The target is the sulfurtransferase TusA from Alphaproteobacteria. Its sequence is: MKDSVENYEIILDTSGTECPIPVLKARRLTSTLKDGTIVKIIATDPLAEADFQHYCSQSNYEYLSCHKQNGKIIIRYKFKNI

The site is a largely helical surface, rich in basic side chains and bordered by strand and loop residues. The binder is an antibody Fv, numbered sequentially along each chain and not by an antibody convention. Every structure and every verdict on binding here comes from prediction, not measurement.

The starting design is: VH: QVQLQESGPGLVKPSETLSLTCTVSGFTDTDYNIHWVRQAPGKGLEWLGVIDTYGLTDYNTPFTSRLTISVDTSKNQFSLKLSSVTAADTAVYYCARLKLREQMHWGQGTLVTVSS VL: EIVLTQSPDFQSVTPKEKVTITCRASQSVGYLLHWYQQKPDQSPKLLIKHISELVSGIPSRFSGSGSGTDFTLTINSLEAEDAATYYCQQSVVDPMTFGQGTKLEIK

Backbone model:
């Protein structure tokens, strides 16, 4: 049985970078993603939550969550290839 | 159809700077990435770096001190500079365009020989 | 950096035989694993993207499988034109990396 696209998660670590770099790296990642992929962003820029909310809104991706853990900001969203 | 054309000198002297240009044509989309990959004679493919149309670069670790990739989006031209070259930098250099939902489009490659 | 290790480095094969090439990643690449074919004096050509998705125009004798860190390219009935070097490539993190290559020759 093959795994469905909806079951896999791709992690992008942007720690140590600041706006606009985390979102630009996320844009670059999308060139090979399948529809429905969950992207998990690891960030240290305090603006990352707002930046990714805006990014998902502008790109029509589904923003899923943001929480803080061990000094890092963890953001998850669903990539939509529309 | 998207086309990529590498250009530059075929011979570079040791310690000098290798400069190449990749011209991308056949499209109007401005949201894509250009990758540079090289292949030494008889060897495998080596990823050098990437640039997007916003100018954001990322380089393979061994090249971070010697490699500069840049873009002139008004001309759809991408440049590679590799400083302080040695014979180990002799290779075929490719540029390749990657865009969402498309296969990677490769140029024909251009051989650069580093020799006295 | 994610290291991709292919096996074998070289294989001499009889036409019509099944060929299997493996690629092992040093850490998980998810589904962002792709296969290229390169013939002498040519640029690389994408065969399979996302582990198993055959690119348009590629013969159905090519297939891919695997998950996570272990991946396989299969040629079910080798043809003479398939003599080439094959590379796996990951696109999950920069630097993007290629396997060292597997060269196939025809006996």

In the starting model, heavy-chain Tyr54 and Leu56 cover target Leu24, while heavy-chain Asp58 and light-chain Asp94 pair with target Arg28. CDR-H3 lies along target Ser31, Thr32 and Phe79, and CDR-L1 meets target Tyr8, Ile10 and Lys34. Each mutant is made from the best design so far, the incumbent, and compared with it.

The first mutant combines heavy-chain L100D in CDR-H3 with light-chain S52T in CDR-L2. The leucine rests against target Phe79, and the serine has no persistent partner. The ranking is essentially unchanged, so neither substitution is kept. The aspartate only grazes target Ser31 and the threonine finds no lasting contact, which suggests that the leucine's hydrophobic contact contributes little.

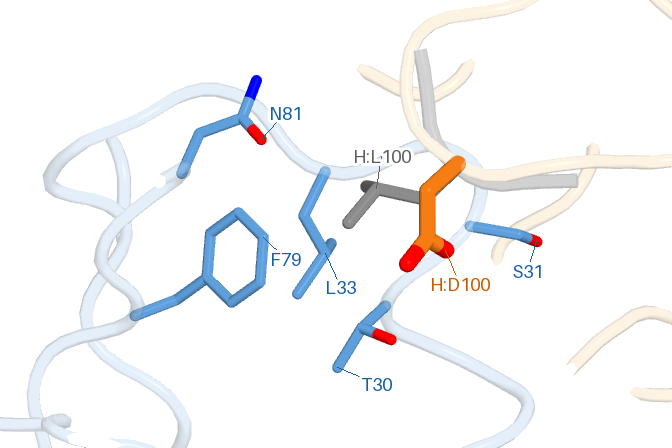
Heavy-chain L100D is shown with the old side chain in gray, the new one in orange, and target Thr30, Ser31, Leu33, Phe79 and Asn81 in blue. In every panel, a dashed line is a polar contact in that particular model; the text goes by what most predictions agree on, which may be fewer bonds.

Heavy-chain L100S replaces the same leucine, beside target Phe79, with a small polar residue. This mutant ranks level with the incumbent and is set aside. The serine lies against target Ser31 and their backbones form a hydrogen bond. Heavy-chain Asn33 also gains hydrogen bonds to target Ser31 and the Arg28 backbone, but these additions bring no evident net benefit.

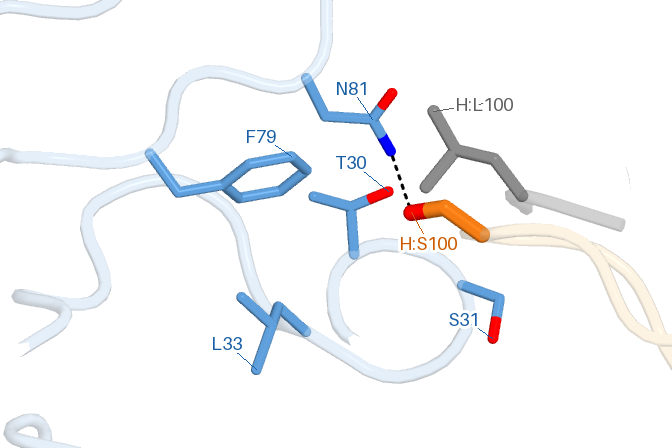
Heavy-chain L100S is shown among target Thr30, Ser31, Leu33, Phe79 and Asn81.

The next mutant pairs heavy-chain L100T with light-chain D94E in CDR-L3, altering both the leucine on target Phe79 and an aspartate that forms a salt bridge with target Arg28. It is strongly favored by the calculation and becomes the incumbent. The threonine makes a main-chain hydrogen bond with target Ser31, fits against target Thr32 and hydrogen-bonds to that residue's backbone. The glutamate preserves the salt bridge, and heavy-chain Asp52 now pairs with the same arginine. Threonine, with both a hydroxyl and a methyl group, may suit this polar end of the helix, although this mutant alone cannot apportion the credit.

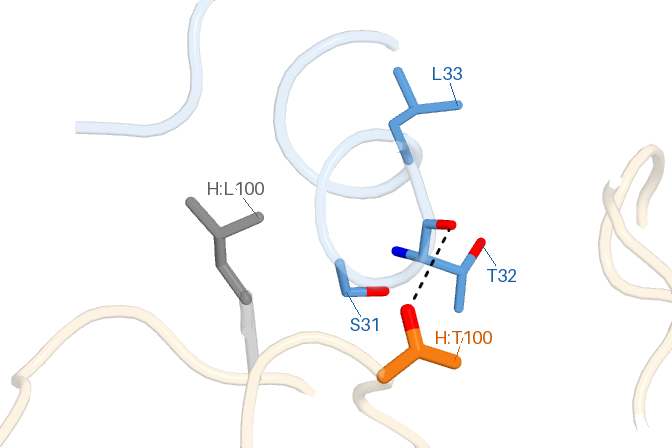
Heavy-chain L100T is shown with target Ser31, Thr32 and Leu33, with the earlier binder superposed on the new pose.

Heavy-chain V50Y puts a large aromatic ring in CDR-H2, where valine contacts target Arg28. The mutant ranks far worse and is discarded. It yields no reliable pose, so its contacts cannot be described. A plausible inference is that tyrosine does not fit in the space around the arginine.

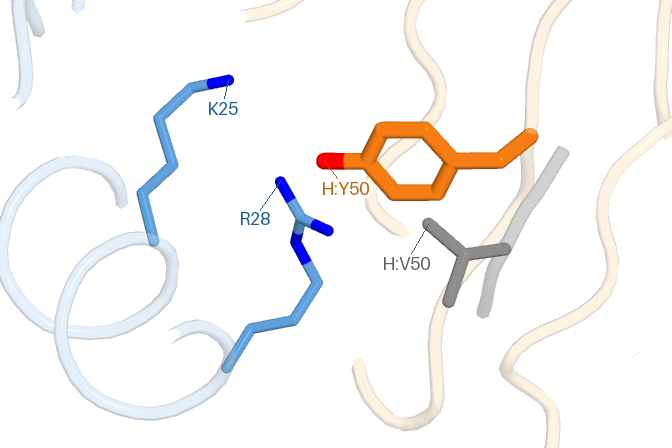
Heavy-chain V50Y is shown near target Lys25 and Arg28.

Light-chain S91R changes a CDR-L3 serine that both touches and hydrogen-bonds to target Thr32. The calculation disfavors it, and serine stays. The arginine still lies against the threonine, but the hydrogen bond is gone. That loss probably matters, as may the placement of a long, positively charged side chain near an already basic surface.

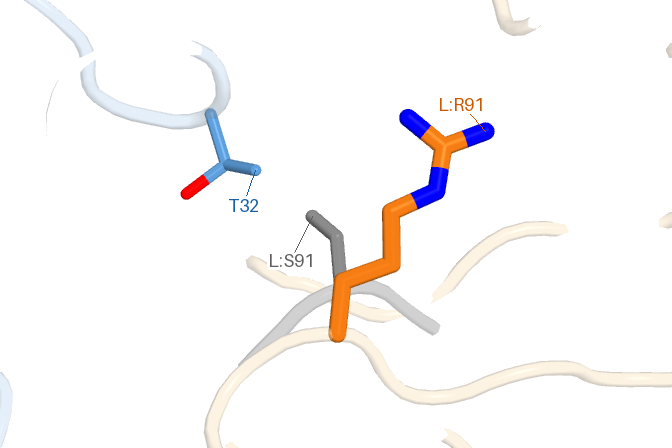
Light-chain S91R is shown beside target Thr32.

Heavy-chain D52E adds a methylene group to the CDR-H2 aspartate that pairs with target Arg28. This mutant ranks worse and is not retained. The glutamate keeps the salt bridge and presses against the arginine, but heavy-chain Leu56 loses its contacts with target Lys25 and Arg28, including a hydrogen bond from its backbone. The longer acid appears to conserve the charge at the expense of its neighbor's fit.

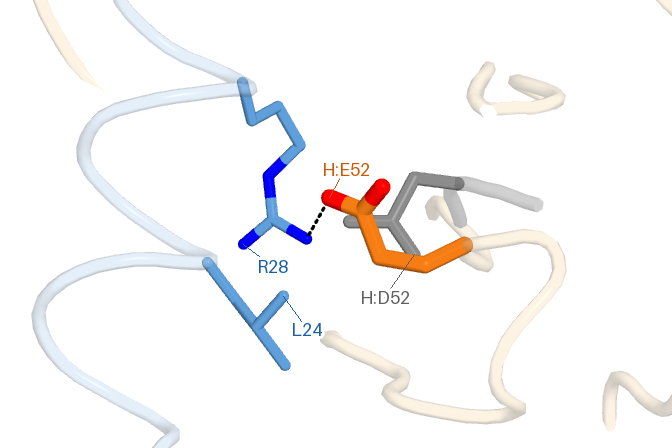
Heavy-chain D52E is shown with target Leu24 and Arg28.

Heavy-chain T57K introduces a positive charge at a CDR-H2 position that only brushes target Arg28. The calculation is indifferent, and the incumbent stands. The lysine is just as peripheral, which probably explains why its charge is tolerated. Elsewhere, heavy-chain Thr100 reaches target Phe79, while light-chain Val92 loses touch with target Ile10.

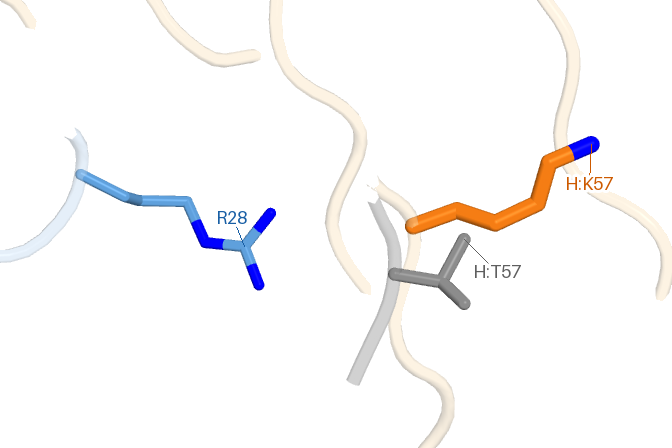
Heavy-chain T57K is shown near target Arg28.

Light-chain E94M exchanges the glutamate paired with target Arg28 for an uncharged side chain of similar length. The substitution is disfavored and dropped. Methionine makes only glancing contact with the arginine, and heavy-chain Asn33 no longer rests against it either. The likely lesson is that this position needs the carboxylate, and that length alone does not serve.

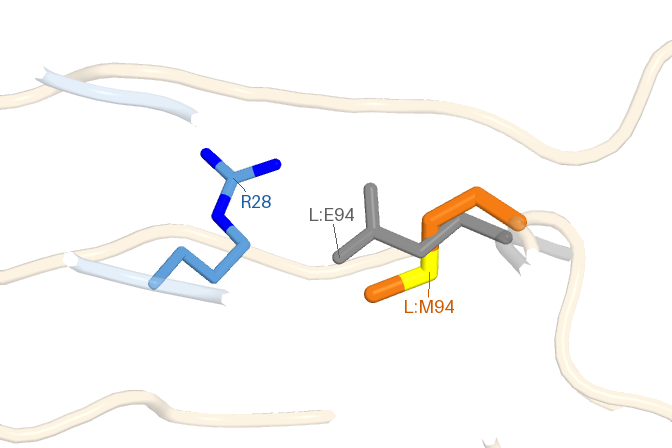
Light-chain E94M is shown with target Arg28.

Light-chain Y31Q removes a CDR-L1 tyrosine that lies across target Tyr8, Leu33 and Lys34 and hydrogen-bonds to target Thr37 and the Lys34 backbone. The mutant ranks about the same, so tyrosine remains. Glutamine holds no consistent contact, and light-chain Leu32 also parts from target Thr32. The contacts do not explain why so much can be lost at no apparent cost.

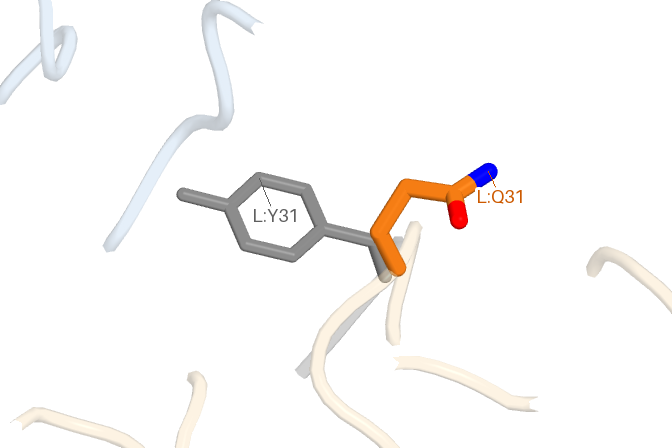
Light-chain Y31Q is shown with the earlier binder superposed on the new pose and no target residue near enough to draw.

Heavy-chain Y54L and D58Y are made together in CDR-H2. In the incumbent, the tyrosine covers target Leu24 and Arg27, while the aspartate only skims target Lys25 and Arg28. The pair ranks worse and is rejected. Heavy-chain Leu54 retains target Arg27 but not Leu24, the new tyrosine stays marginal, and heavy-chain Leu56 loses target Lys25. Reduced hydrophobic cover or the removal of an acid near basic residues could be responsible, and the two cannot be separated here.

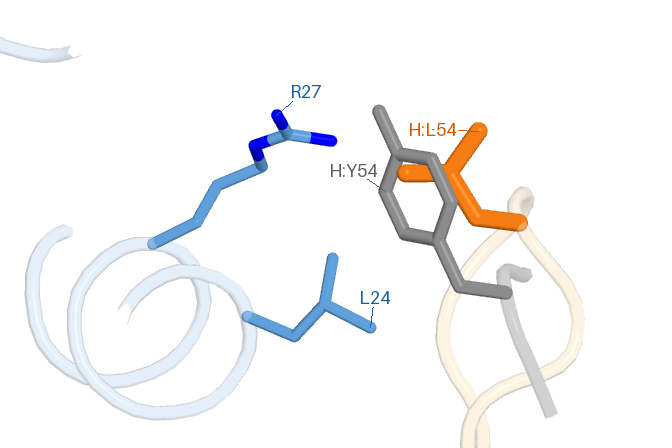
Heavy-chain Y54L is shown with target Leu24 and Arg27.

Heavy-chain K99N shortens and neutralizes a CDR-H3 residue that leans on target Ser31. The mutant ranks better and takes over as incumbent. Asparagine keeps that contact, and heavy-chain Arg101 gains a main-chain hydrogen bond with the same serine, although contacts from heavy-chain Leu56 to target Lys25 and from light-chain Val92 to target Ile10 lapse. The loop may settle more closely against the helix, perhaps helped by carrying less positive charge.

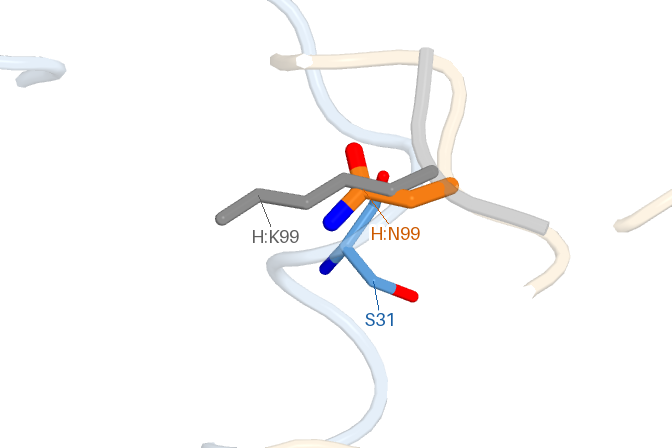
Heavy-chain K99N is shown beside target Ser31.

Light-chain G30V adds a branched side chain in CDR-L1, where glycine scarcely reaches target Tyr8. It is favored by the calculation and carried forward. Valine nestles against target Tyr8 and Ile10, with no other contacts changing. The simplest reading is that it covers nonpolar surface that glycine leaves open.

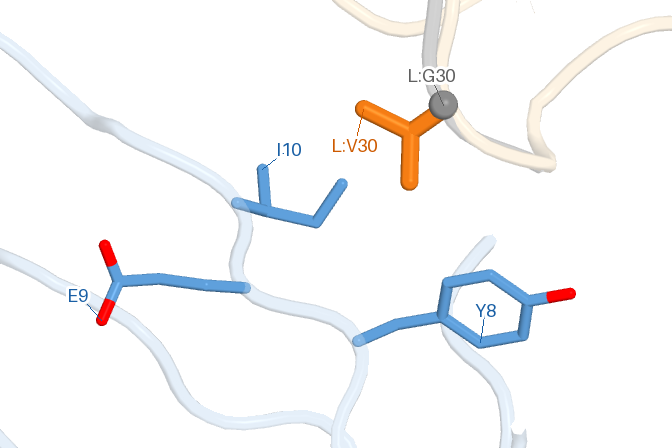
Light-chain G30V is shown with target Tyr8, Glu9 and Ile10.

Heavy-chain T57A trims the threonine at the fringe of target Arg28. The ranking hardly moves, and the incumbent is unchanged. Alanine is similarly remote from the arginine, while heavy-chain Arg101 picks up a contact with target Asn81. Taken with the lysine mutant, this suggests that the side chain at heavy-chain position 57 matters little.

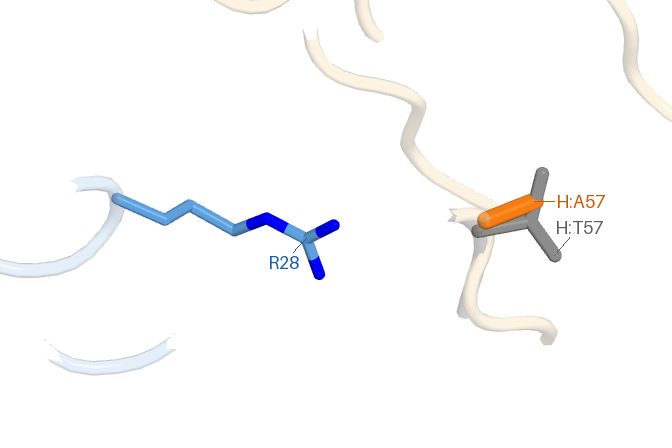
Heavy-chain T57A is shown near target Arg28.

Light-chain E94D returns the glutamate that pairs with target Arg28 to the starting aspartate. The two designs rank alike, and glutamate is retained. Aspartate forms the same salt bridge, so charge seems more important here than reach. This also points to heavy-chain L100T as the main source of the earlier joint gain, though the background has since changed.

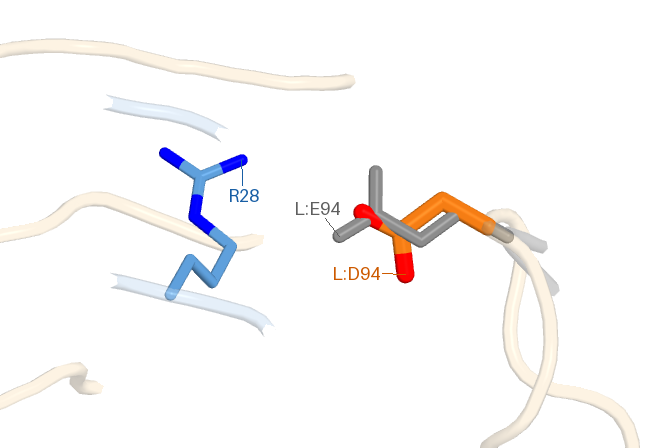
Light-chain E94D is shown with target Arg28.

Heavy-chain N33Q lengthens a CDR-H1 amide that sits against target Arg28. The result is neutral, and asparagine stays. Glutamine adds hydrogen bonds to target Ser31 and the Arg28 backbone, and CDR-H2 gains contacts too. However, heavy-chain Asn99 leaves target Ser31, and heavy-chain Thr100 loses its hydrogen bonds to the target backbone. The gains appear to be offset by these losses in CDR-H3.

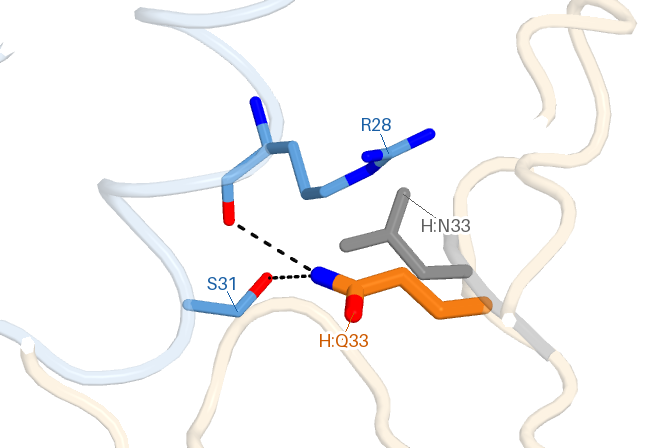
Heavy-chain N33Q is shown with target Arg28 and Ser31.

Light-chain H50D places an acid in CDR-L2, where histidine touches target Lys34 and hydrogen-bonds to the backbone of target Thr32. The mutant ranks worse, and the incumbent holds. Aspartate contacts the lysine without forming a salt bridge, and the hydrogen bond disappears. Heavy-chain Asp52 also loses its pairing with target Arg28, and CDR-H3 loses contacts with target Ser31. The histidine may help to position the wider interface in a way that a complementary charge cannot.

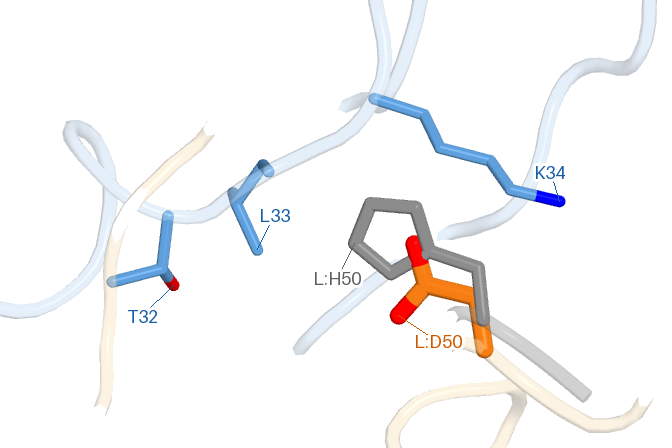
Light-chain H50D is shown with target Thr32, Leu33 and Lys34.

The best design overall carries heavy-chain K99N and L100T with light-chain G30V and D94E. It ranks far better than the start, and its interface is predicted with confidence. Its sequence is: VH: QVQLQESGPGLVKPSETLSLTCTVSGFTDTDYNIHWVRQAPGKGLEWLGVIDTYGLTDYNTPFTSRLTISVDTSKNQFSLKLSSVTAADTAVYYCARLNTREQMHWGQGTLVTVSS VL: EIVLTQSPDFQSVTPKEKVTITCRASQSVVYLLHWYQQKPDQSPKLLIKHISELVSGIPSRFSGSGSGTDFTLTINSLEAEDAATYYCQQSVVEPMTFGQGTKLEIK

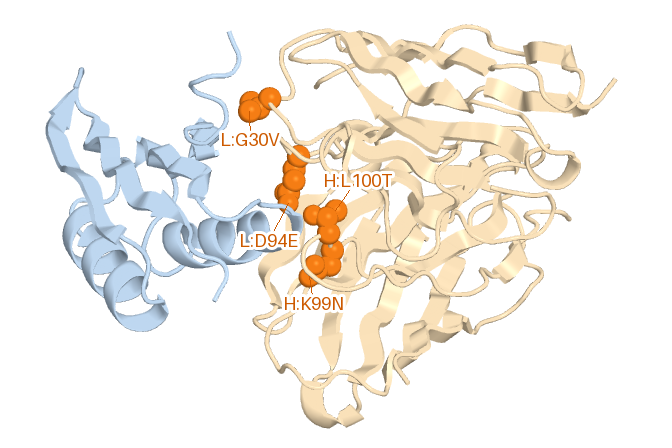
The whole final complex is shown with the target in pale blue, the binder in pale orange and the side chains that differ from the start as orange spheres.

Against this target, the predictions favor a binder that meets the basic residues with well-placed acids. In the final model, heavy-chain Asp52 and Asp58 and light-chain Glu94 surround target Arg28, while heavy-chain Asp31 pairs with target Arg27 and light-chain Glu53 with target Lys34. Either acid serves at light-chain position 94, whereas heavy-chain position 52 prefers the shorter one. Alongside, heavy-chain Tyr54 and Leu56 cover the hydrophobic patch at target Ile21 and Leu24.

Around target Ser31 and Thr32, the predictions favor compact, neutral, polar residues: asparagine and threonine at heavy-chain positions 99 and 100, in a loop that hydrogen-bonds to the target backbone, supported by light-chain His50 and Ser91. At target Tyr8 and Ile10, they favor a small hydrophobic side chain such as light-chain Val30. Heavy-chain positions 33 and 57 and light-chain position 31 tolerate the substitutions tried. The changes to avoid, by the same predictions, are a bulky ring at heavy-chain position 50, loss of the acid at light-chain position 94, the joint replacement of heavy-chain Tyr54 and Asp58, and charged substitutions that give up the light-chain hydrogen bonds to target Thr32.